Side-chain edits in a minibinder against a GAF domain-containing protein

The target is a GAF domain-containing protein: MEANFKQTTTDKEERYSLFLPQFELLISNEKEEVSVLANACAALHEAFGFFWVGFYLVKNDKLILGPFQGSVACYHIRKGKGVCGTSWAESRTLIVPDVEQFPGHIACSSLSRSEIVVPILADEQVKGVLDIDSDVLNSFNEIDRYYLEKVAAVIAKTLYY

The starting design is a 78-residue minibinder: NRKRIEELKFRLKSFDTFLRLAVKYAKSGEDREIFKKLREKVKAIAAKGGLKALEEAVEVFKEEWYEVLQAKLQARNQ

This is the structural model for those sequences.
């Protein structure tokens, strides 16, 4: 259940290009939401070493904490609140170079410095968000957005279609 | 069907990039040859064109890469 996701290069685009097809196959025959998302976190953590990587799921008009790798986190996030809630409300990826500068940031972890949040879209509806935090400023850029949106799309195709 | 064909082409381009990099970073000559042969096989099937050929190319990649992964897992356990 391990190994194939270990990094082999320092080039971010190559890391994602090596990751994505293996990830698709890893989850392709599983329909259980918890299982798919748990392994998604494990794979992303192993491949990229993210400080925190996890999912929040839209349930009962809130984002509810799903599977993750990293320190304990907030259980619930309201629509439009924080980076995750704003990504949900606006149905788009947010790259936050400095969380201290994001209006309404929710500090679930005091060590988080930068963040990317990617909505998981099925039939134009947000089913949840992929949330990734770094303890280093400005850790995420357009390469992360491009490929993490594809990761979210593969998850959506597996779970919600 | 145009949307489906575009989706499949995109996936196959991603598989081709993956296999090119897998060849580049292969740890052994044996692995490198396996990855090169799979890459050429998938490309040849996709080159036939049309929805069925693209679907077949995707399925061939998935099935044969799965076998590669299983063989590596078995070797680790032995």
């Amino acid at each position: 259940m391990e190994a194939n996701f270990k990094q082999t290069t320092t080039d971010k685009e190559e890391r994602y290009s090596l990751f994505l097809p293996q990830f698709e196959l890893l989850i392709s025959n599983e329909k259980e939401e918890v299982s798919v998302l748990a392994n998604a976190c494990a794979a992303l953590h192993e491949a990229f070493g993210f400080f925190w990587v996890g999912f929040y799921l839209v349930k009962n008009d809130k984002l509810i904490l799903g599977p993750f790798q990293g320190s304990v986190a907030c259980y619930h996030i309201r629509k439009g609140k924080g980076v995750c809630g704003t990504s949900w409300a606006e149905s788009r990826t947010l790259i936050v170079p400095d969380v201290e500068q994001f209006p309404g940031h929710i500090a679930c972890s005091s060590l988080s410095r930068s963040e990317i949040v990617v909505p998981i879209l099925a039939d134009e509806q947000v089913k949840g968000v992929l949330d990734i935090d770094s303890d280093v400023l400005n850790s995420f850029n357009e390469i992360d957005r491009y490929y993490l949106e594809k990761v979210a799309a593969v998850i959506a195709k597996t779970l919600y279609y | 069907n145009r949307k489906r064909i575009e989706e499949l082409k995109f996936r196959l381009k991603s598989f081709d990039t993956f296999l090119r990099l897998a060849v580049k970073y292969a740890k052994s000559g044996e692995d490198r040859e396996i990855f090169k042969k799979l890459r050429e096989k998938v490309k040849a099937i996709a080159a036939k064109g049309g929805l069925k050929a693209l679907e077949e190319a995707v399925e061939v990649f998935k099935e044969e890469w799965y076998e590669v992964l299983q063989a590596k897992l078995q070797a680790r356990n032995q």

All structures here are computed rather than measured, as is each verdict on whether an edit strengthens, weakens or maintains binding.

Step 1. Problem: Binder Arg11, on helix 1, forms a salt bridge with target Glu24 but lies near the positive target Lys157. Binder Phe61, on helix 3, rests against target Pro21. What do p.Arg11His and p.Phe61Met do? Solution: Predicted affinity is lower, and the starting design remains the current lead. The variant has no reliable placement on the target. Losing either the charge pair or the aromatic cover over the proline could be responsible.

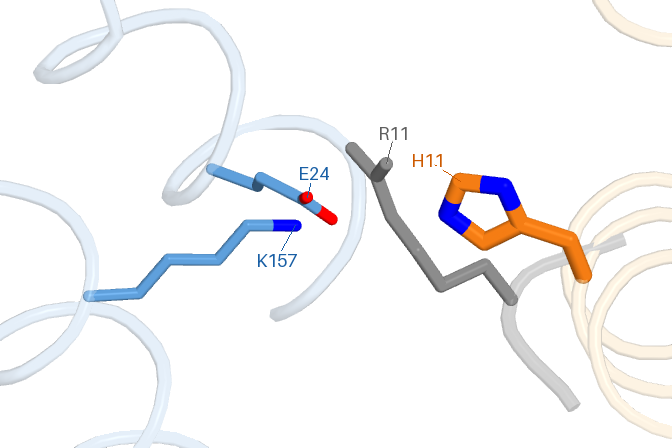
The p.Arg11His edit, with the old side chain in gray, the new one in orange, and target Glu24 and Lys157 in blue. Here and below, any dashes link polar atoms that lie close in one sampled model; the text counts only contacts that most of the models share.

Step 2. Problem: On binder helix 1, Ser14 grazes target Pro21 and Phe15 lies against it. How do p.Ser14Glu and p.Phe15Tyr fare? Solution: The calculation favors them, and both enter the current lead. Binder Glu14 forms a salt bridge with target Lys150, while Tyr15 holds no stable contact. The added charge pair is a plausible reason, though neither edit is tested alone.

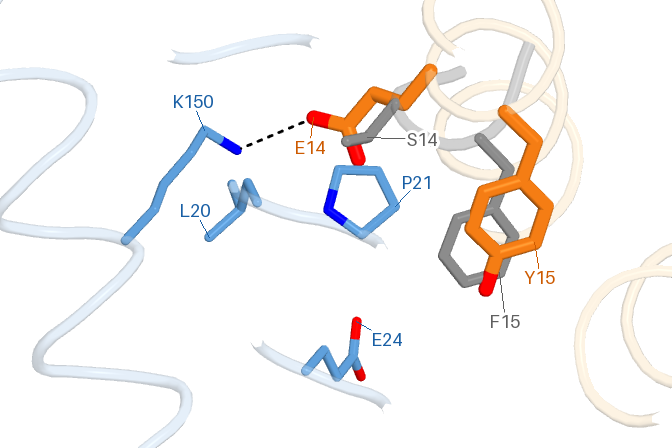
The edits p.Phe15Tyr and p.Ser14Glu, with target Leu20, Pro21, Glu24 and Lys150.

Step 3. Problem: In the current lead, binder Arg11 sits near target Lys157 without its earlier salt bridge, and Asp31 on binder helix 2 has no lasting target contact. What follows from p.Arg11Ser and p.Asp31Gly? Solution: Predicted affinity is about unchanged, so neither is kept. Neither new residue engages the target, although binder Trp65 gains contact with target Ala3. An unpaired arginine apparently contributes little here.

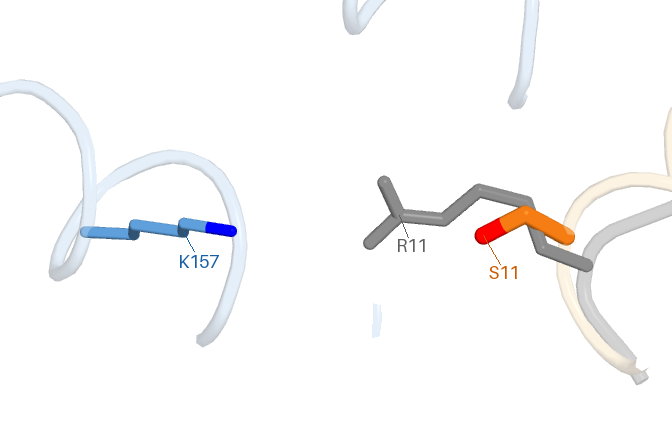
The p.Arg11Ser edit, with target Lys157.

Step 4. Problem: On binder helix 1, Phe18 nestles among target Leu18, Pro21 and Gln22. Binder Tyr25 lies against target Thr8, Thr9 and Glu14, hydrogen bonding to the last two. What happens with p.Phe18Leu and p.Tyr25Lys? Solution: Predicted affinity is far lower, and the current lead stands. No dependable complex emerges. Leucine probably fills less space than the ring, and lysine is unlikely to reproduce tyrosine's combination of flat surface and hydroxyl group.

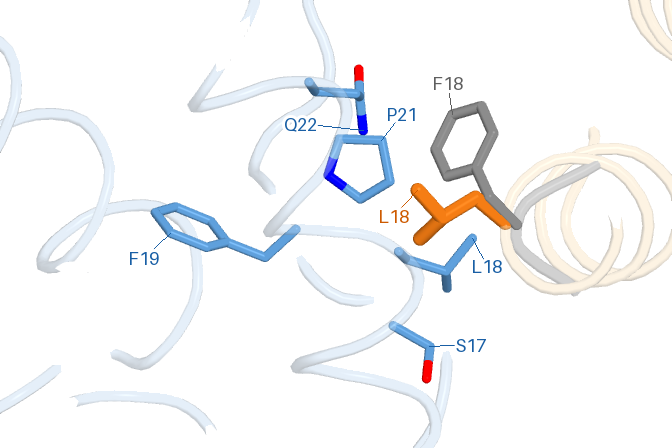
The p.Phe18Leu edit, overlaid on the earlier design's pose, with target Leu18, Pro21 and Gln22.

Step 5. Problem: Neither Asp31 on binder helix 2 nor Ala75 on helix 3 touches the target consistently. What is the effect of p.Asp31Asn with p.Ala75Glu? Solution: The pair is strongly disfavored by the calculation and is dropped. The binder's position becomes uncertain, and the contacts do not explain why.

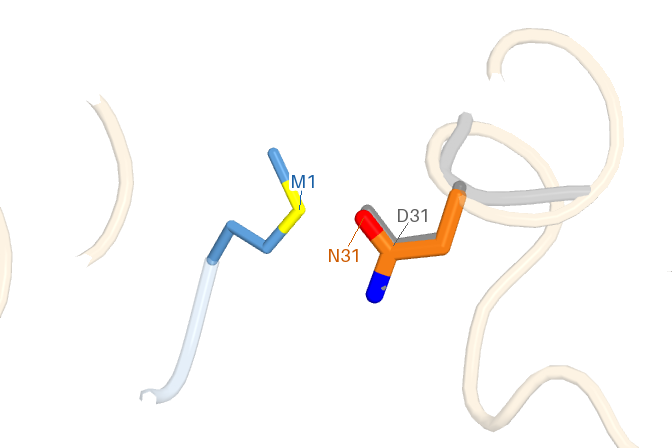
The p.Asp31Asn edit, superimposed on the earlier design's pose, with target Met1.

Step 6. Problem: Binder Arg11 still neighbors target Lys157, while Lys62 on binder helix 3 leans on target Leu25. How does the design respond to p.Arg11Glu and p.Lys62Leu? Solution: Its predicted affinity is lower, so the current lead stays. Glu11 finds no steady partner, and Leu62 only brushes target Leu25. Lysine's long aliphatic stem may reach that leucine better, and a glutamate may be unwelcome near target Glu24.

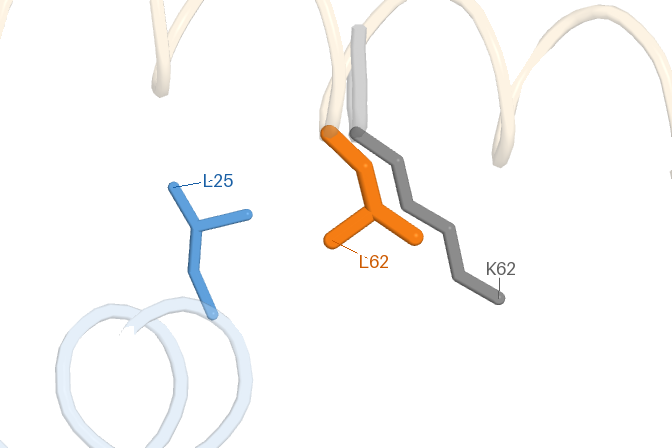
The p.Lys62Leu edit, with target Leu25.

Step 7. Problem: On binder helix 1, Leu21 fits against target Glu14 and Leu18, and binder Lys24 forms a salt bridge with that same glutamate. What comes of p.Leu21Phe and p.Lys24Gln? Solution: Predicted affinity is much lower, and both are discarded. The variant cannot be placed with confidence. Glutamine lacks the charge for the salt bridge, and phenylalanine may be too bulky for the leucine's place.

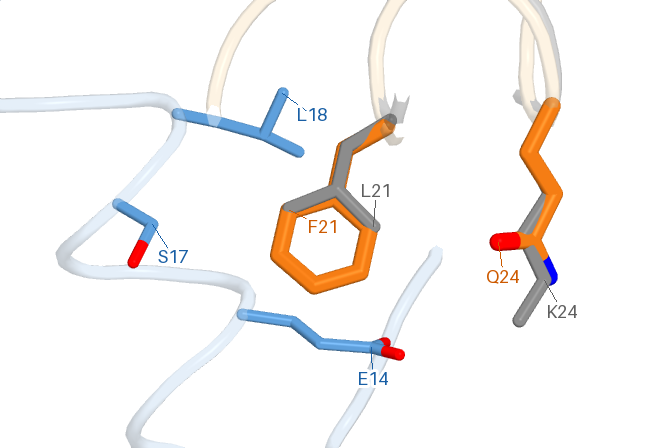
The edits p.Leu21Phe and p.Lys24Gln, with target Glu14, Ser17 and Leu18.

Step 8. Problem: On binder helix 3, Phe61 covers target Pro21, whereas Leu73 has no regular target partner. Where do p.Phe61His and p.Leu73Glu leave the design? Solution: The calculation heavily disfavors it, and the current lead holds. No trustworthy binding mode is found. Histidine, smaller and more polar, is probably a poor match for the nonpolar proline ring, though the new glutamate may share the blame.

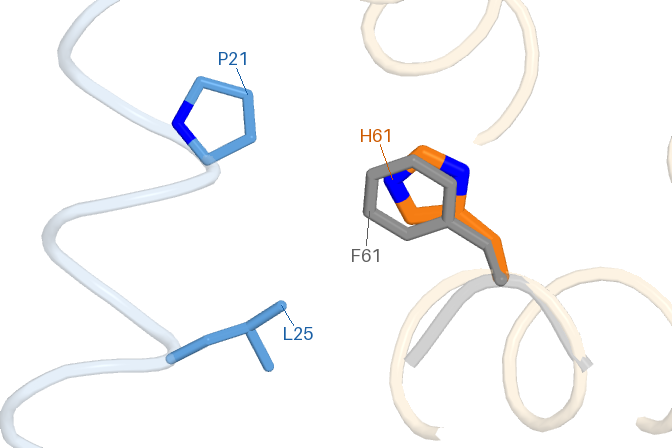
The p.Phe61His edit, laid over the earlier design's pose, with target Pro21 and Leu25.

Step 9. Problem: Near the end of binder helix 3, Leu73 makes no stable contact and Arg76 rests on target Ala3. What do p.Leu73Tyr and p.Arg76Asp bring? Solution: Predicted affinity is far lower, so neither is retained. Tyr73 skims target Glu2, Ala3 and Asn4, and binder Asp76 is disengaged. Binder Phe10 gains contact with target Lys150, but binder Trp65 loses target Gln22. The short, acidic aspartate may be unable to hold the target's N-terminal loop as arginine does.

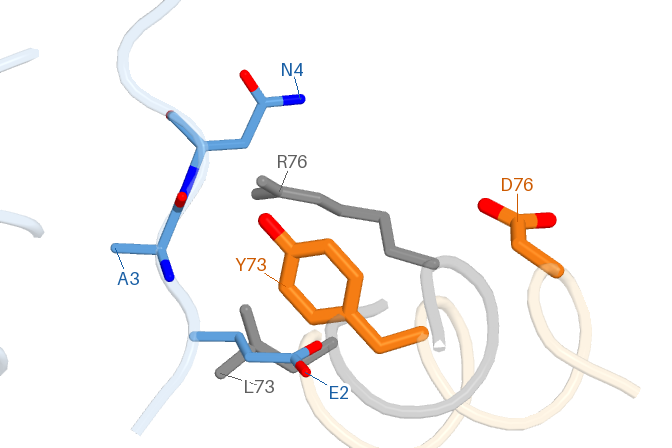
The edits p.Leu73Tyr and p.Arg76Asp, with the old binder laid onto the new pose beside target Glu2, Ala3 and Asn4.

Step 10. Problem: Binder Asp31 has no steady target partner, and binder Arg76 meets target Ala3. What about p.Asp31His with p.Arg76Gly? Solution: This variant is strongly disfavored by the calculation and set aside. Its placement is unresolved. Glycine removes the side chain that reaches the target and tends to loosen helices, either of which could matter, and a cost from histidine cannot be excluded.

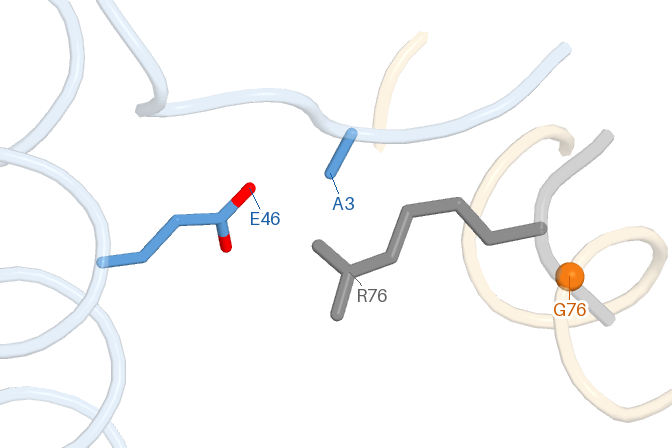
The p.Arg76Gly edit, with target Ala3 and Glu46.

Step 11. Problem: Leu69 on binder helix 3 sits against target Leu25, while binder Asp31 lacks a lasting contact. How do p.Asp31Phe and p.Leu69Val compare with the current lead? Solution: Their predicted affinity is much lower, and they are not kept. The binder shifts, with Val69 now on target Pro21 and Phe31 unengaged. Binder Glu14 loses its salt bridge to target Lys150, and binder Leu21 and Lys24 both part from target Glu14. This disruption along helix 1 probably accounts for the cost, whichever edit triggers it.

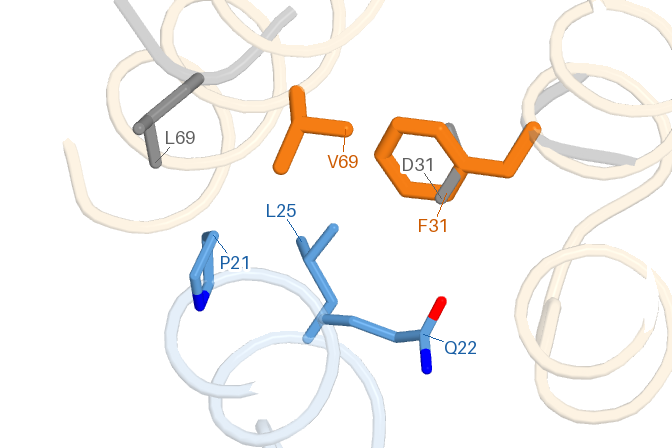
The edits p.Leu69Val and p.Asp31Phe, with the old binder overlaid on the new pose beside target Pro21, Gln22 and Leu25.

Step 12. Problem: On binder helix 1, Phe10 lightly touches target Tyr146 and Lys150, and Phe18 presses on target Leu18, Pro21 and Gln22. What results from p.Phe10Val and p.Phe18Thr? Solution: The calculation disfavors them by a wide margin, leaving the current lead in place. No convincing complex is modelled. As in step 4, losing the ring at binder position 18 is the likely cause, although it is not isolated.

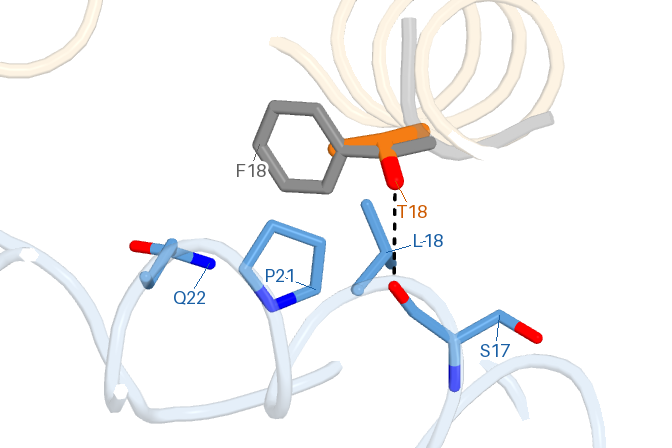
The p.Phe18Thr edit, with target Ser17, Leu18, Pro21 and Gln22.

Step 13. Problem: Binder Arg11 lies near the like charge of target Lys157, and Phe35 on binder helix 2 has no consistent target contact. What do p.Arg11Lys and p.Phe35Tyr do? Solution: Predicted affinity is higher, and both join the current lead. Lys11 forms a salt bridge with target Glu24 and no longer sits close to target Lys157, while Tyr35 has no steady contact in this model. Better placement of the positive charge may explain the gain, but tyrosine could also contribute.

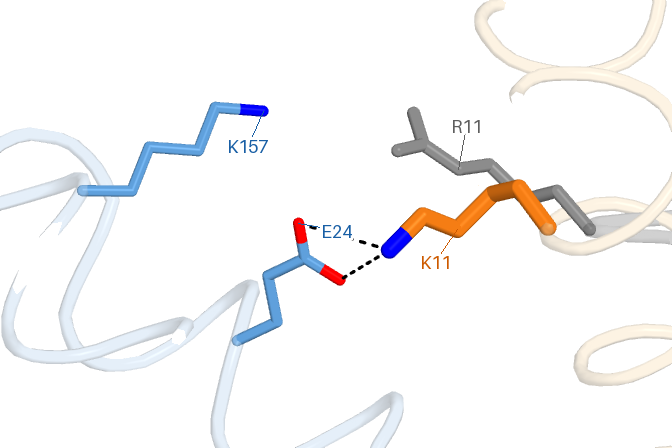
The p.Arg11Lys edit, with target Glu24 and Lys157.

Step 14. Problem: Binder Phe61 lies on target Pro21, and binder Leu73 now just reaches target Glu2. How do p.Phe61Val and p.Leu73Met fare? Solution: Predicted affinity is far lower, so both are dropped. Met73 settles against target Met1, but Val61 loses the proline. Together with steps 1 and 8, this suggests that binder position 61 needs a large, nonpolar ring.

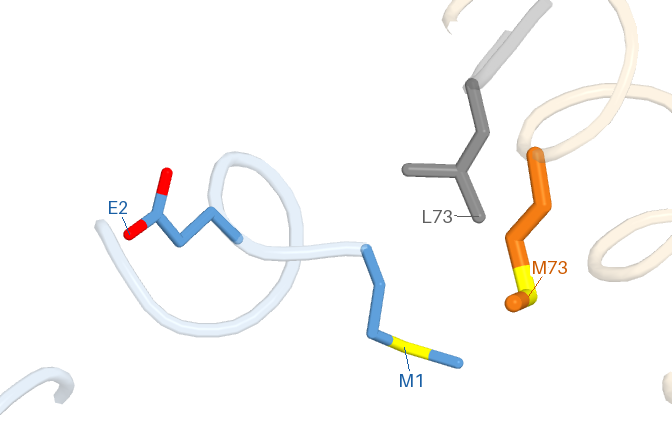
The p.Leu73Met edit, with target Met1 and Glu2.

Step 15. Problem: On binder helix 3, Tyr66 has no stable target contact and Leu69 now only grazes target Asn4 and Gln22. What follows from p.Tyr66Gly and p.Leu69Phe? Solution: The calculation rates the variant about level with the current lead, which is retained. Phe69 contacts target Asn4, Phe5, Gln22 and Leu26, with a backbone hydrogen bond to that asparagine, and Gly66 brushes target Leu25. Glycine's cost to the helix may offset the added packing.

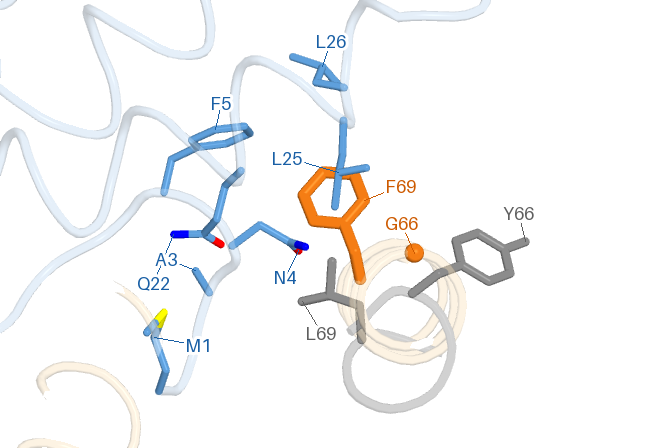
The edits p.Leu69Phe and p.Tyr66Gly, with target Asn4, Phe5, Gln22, Leu25 and Leu26.

Step 16. Problem: Binder Lys11 pairs with target Glu24, and binder Lys24 with target Glu14. What is the effect of p.Lys11Arg and p.Lys24Gln? Solution: They are strongly disfavored by the calculation, and both lysines stay. Arg11 preserves the salt bridge but again approaches target Lys157, and Gln24 has no steady partner. The lost charge pair, echoing step 7, and the renewed repulsion may both count.

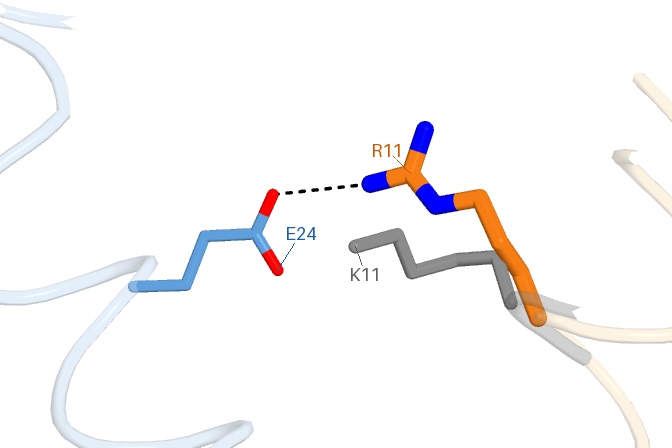
The p.Lys11Arg edit, with target Glu24.

Step 17. Problem: Phe10 on binder helix 1 now has no lasting target contact, and Trp65 on helix 3 rests on target Leu25. What happens with p.Phe10Glu and p.Trp65Phe? Solution: Predicted affinity is higher, and the variant becomes the current lead. Glu10 stays unengaged, while Phe65 meets both target Gln22 and Leu25. Binder Tyr15 and Tyr66 gain hydrogen bonds to target Glu24 and Asn29, respectively, and binder Lys72 reaches target Ala3, though binder Tyr25 loses its hydrogen bond to target Thr9. The smaller ring may let the helices seat better, but the two edits cannot be separated.

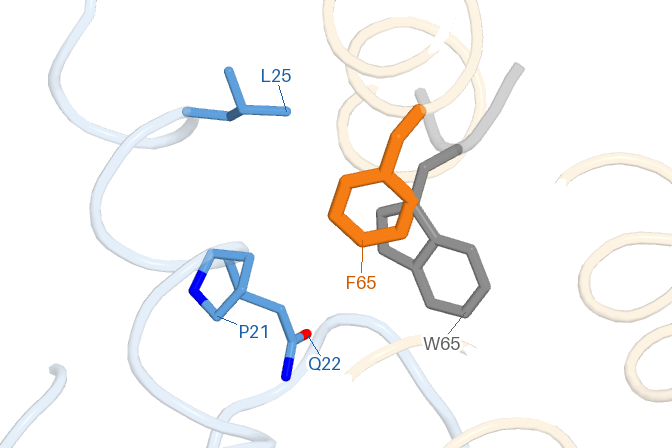
The p.Trp65Phe edit, with target Pro21, Gln22 and Leu25.

The best design overall comes from step 17 and carries p.Phe10Glu, p.Arg11Lys, p.Ser14Glu, p.Phe15Tyr, p.Phe35Tyr and p.Trp65Phe. Its predicted affinity is far higher than that of the start, and its interface is modelled with confidence.

Its sequence is: NRKRIEELKEKLKEYDTFLRLAVKYAKSGEDREIYKKLREKVKAIAAKGGLKALEEAVEVFKEEFYEVLQAKLQARNQ

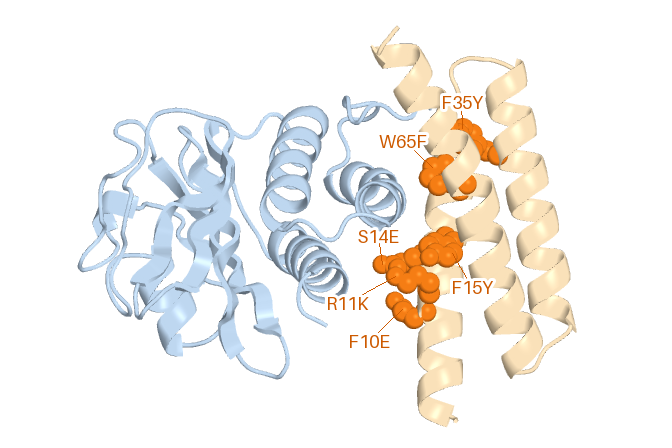
The whole final complex, with the target in pale blue, the binder in pale orange and side chains that differ from the start as orange spheres.

What, then, does this target want from a binder? The predictions favor nonpolar cover for the helical surface formed by target Leu18, Pro21, Gln22 and Leu25. The binder supplies it with phenylalanines at 18, 61 and 65, leucines at 21 and 69, and the long side chain of Lys62. Around this core, they favor a lysine and a hydrogen-bonding tyrosine at each flanking glutamate: binder Lys11 and Tyr15 for target Glu24, and binder Lys24 and Tyr25 for target Glu14.

At the edges of the final model, binder Tyr35, Lys72 and Arg76 hold the target's N-terminal loop, with the arginine also pairing with target Glu46. Binder Tyr66 hydrogen bonds to target Asn29, and binder Glu14 lies against target Leu20 without its earlier salt bridge.

Because the edits come in pairs, each residue's role remains an inference. Still, the predictions favor designs that avoid replacing the rings at binder positions 18, 25 and 61, neutralizing Lys24, or shortening Leu69 or Arg76.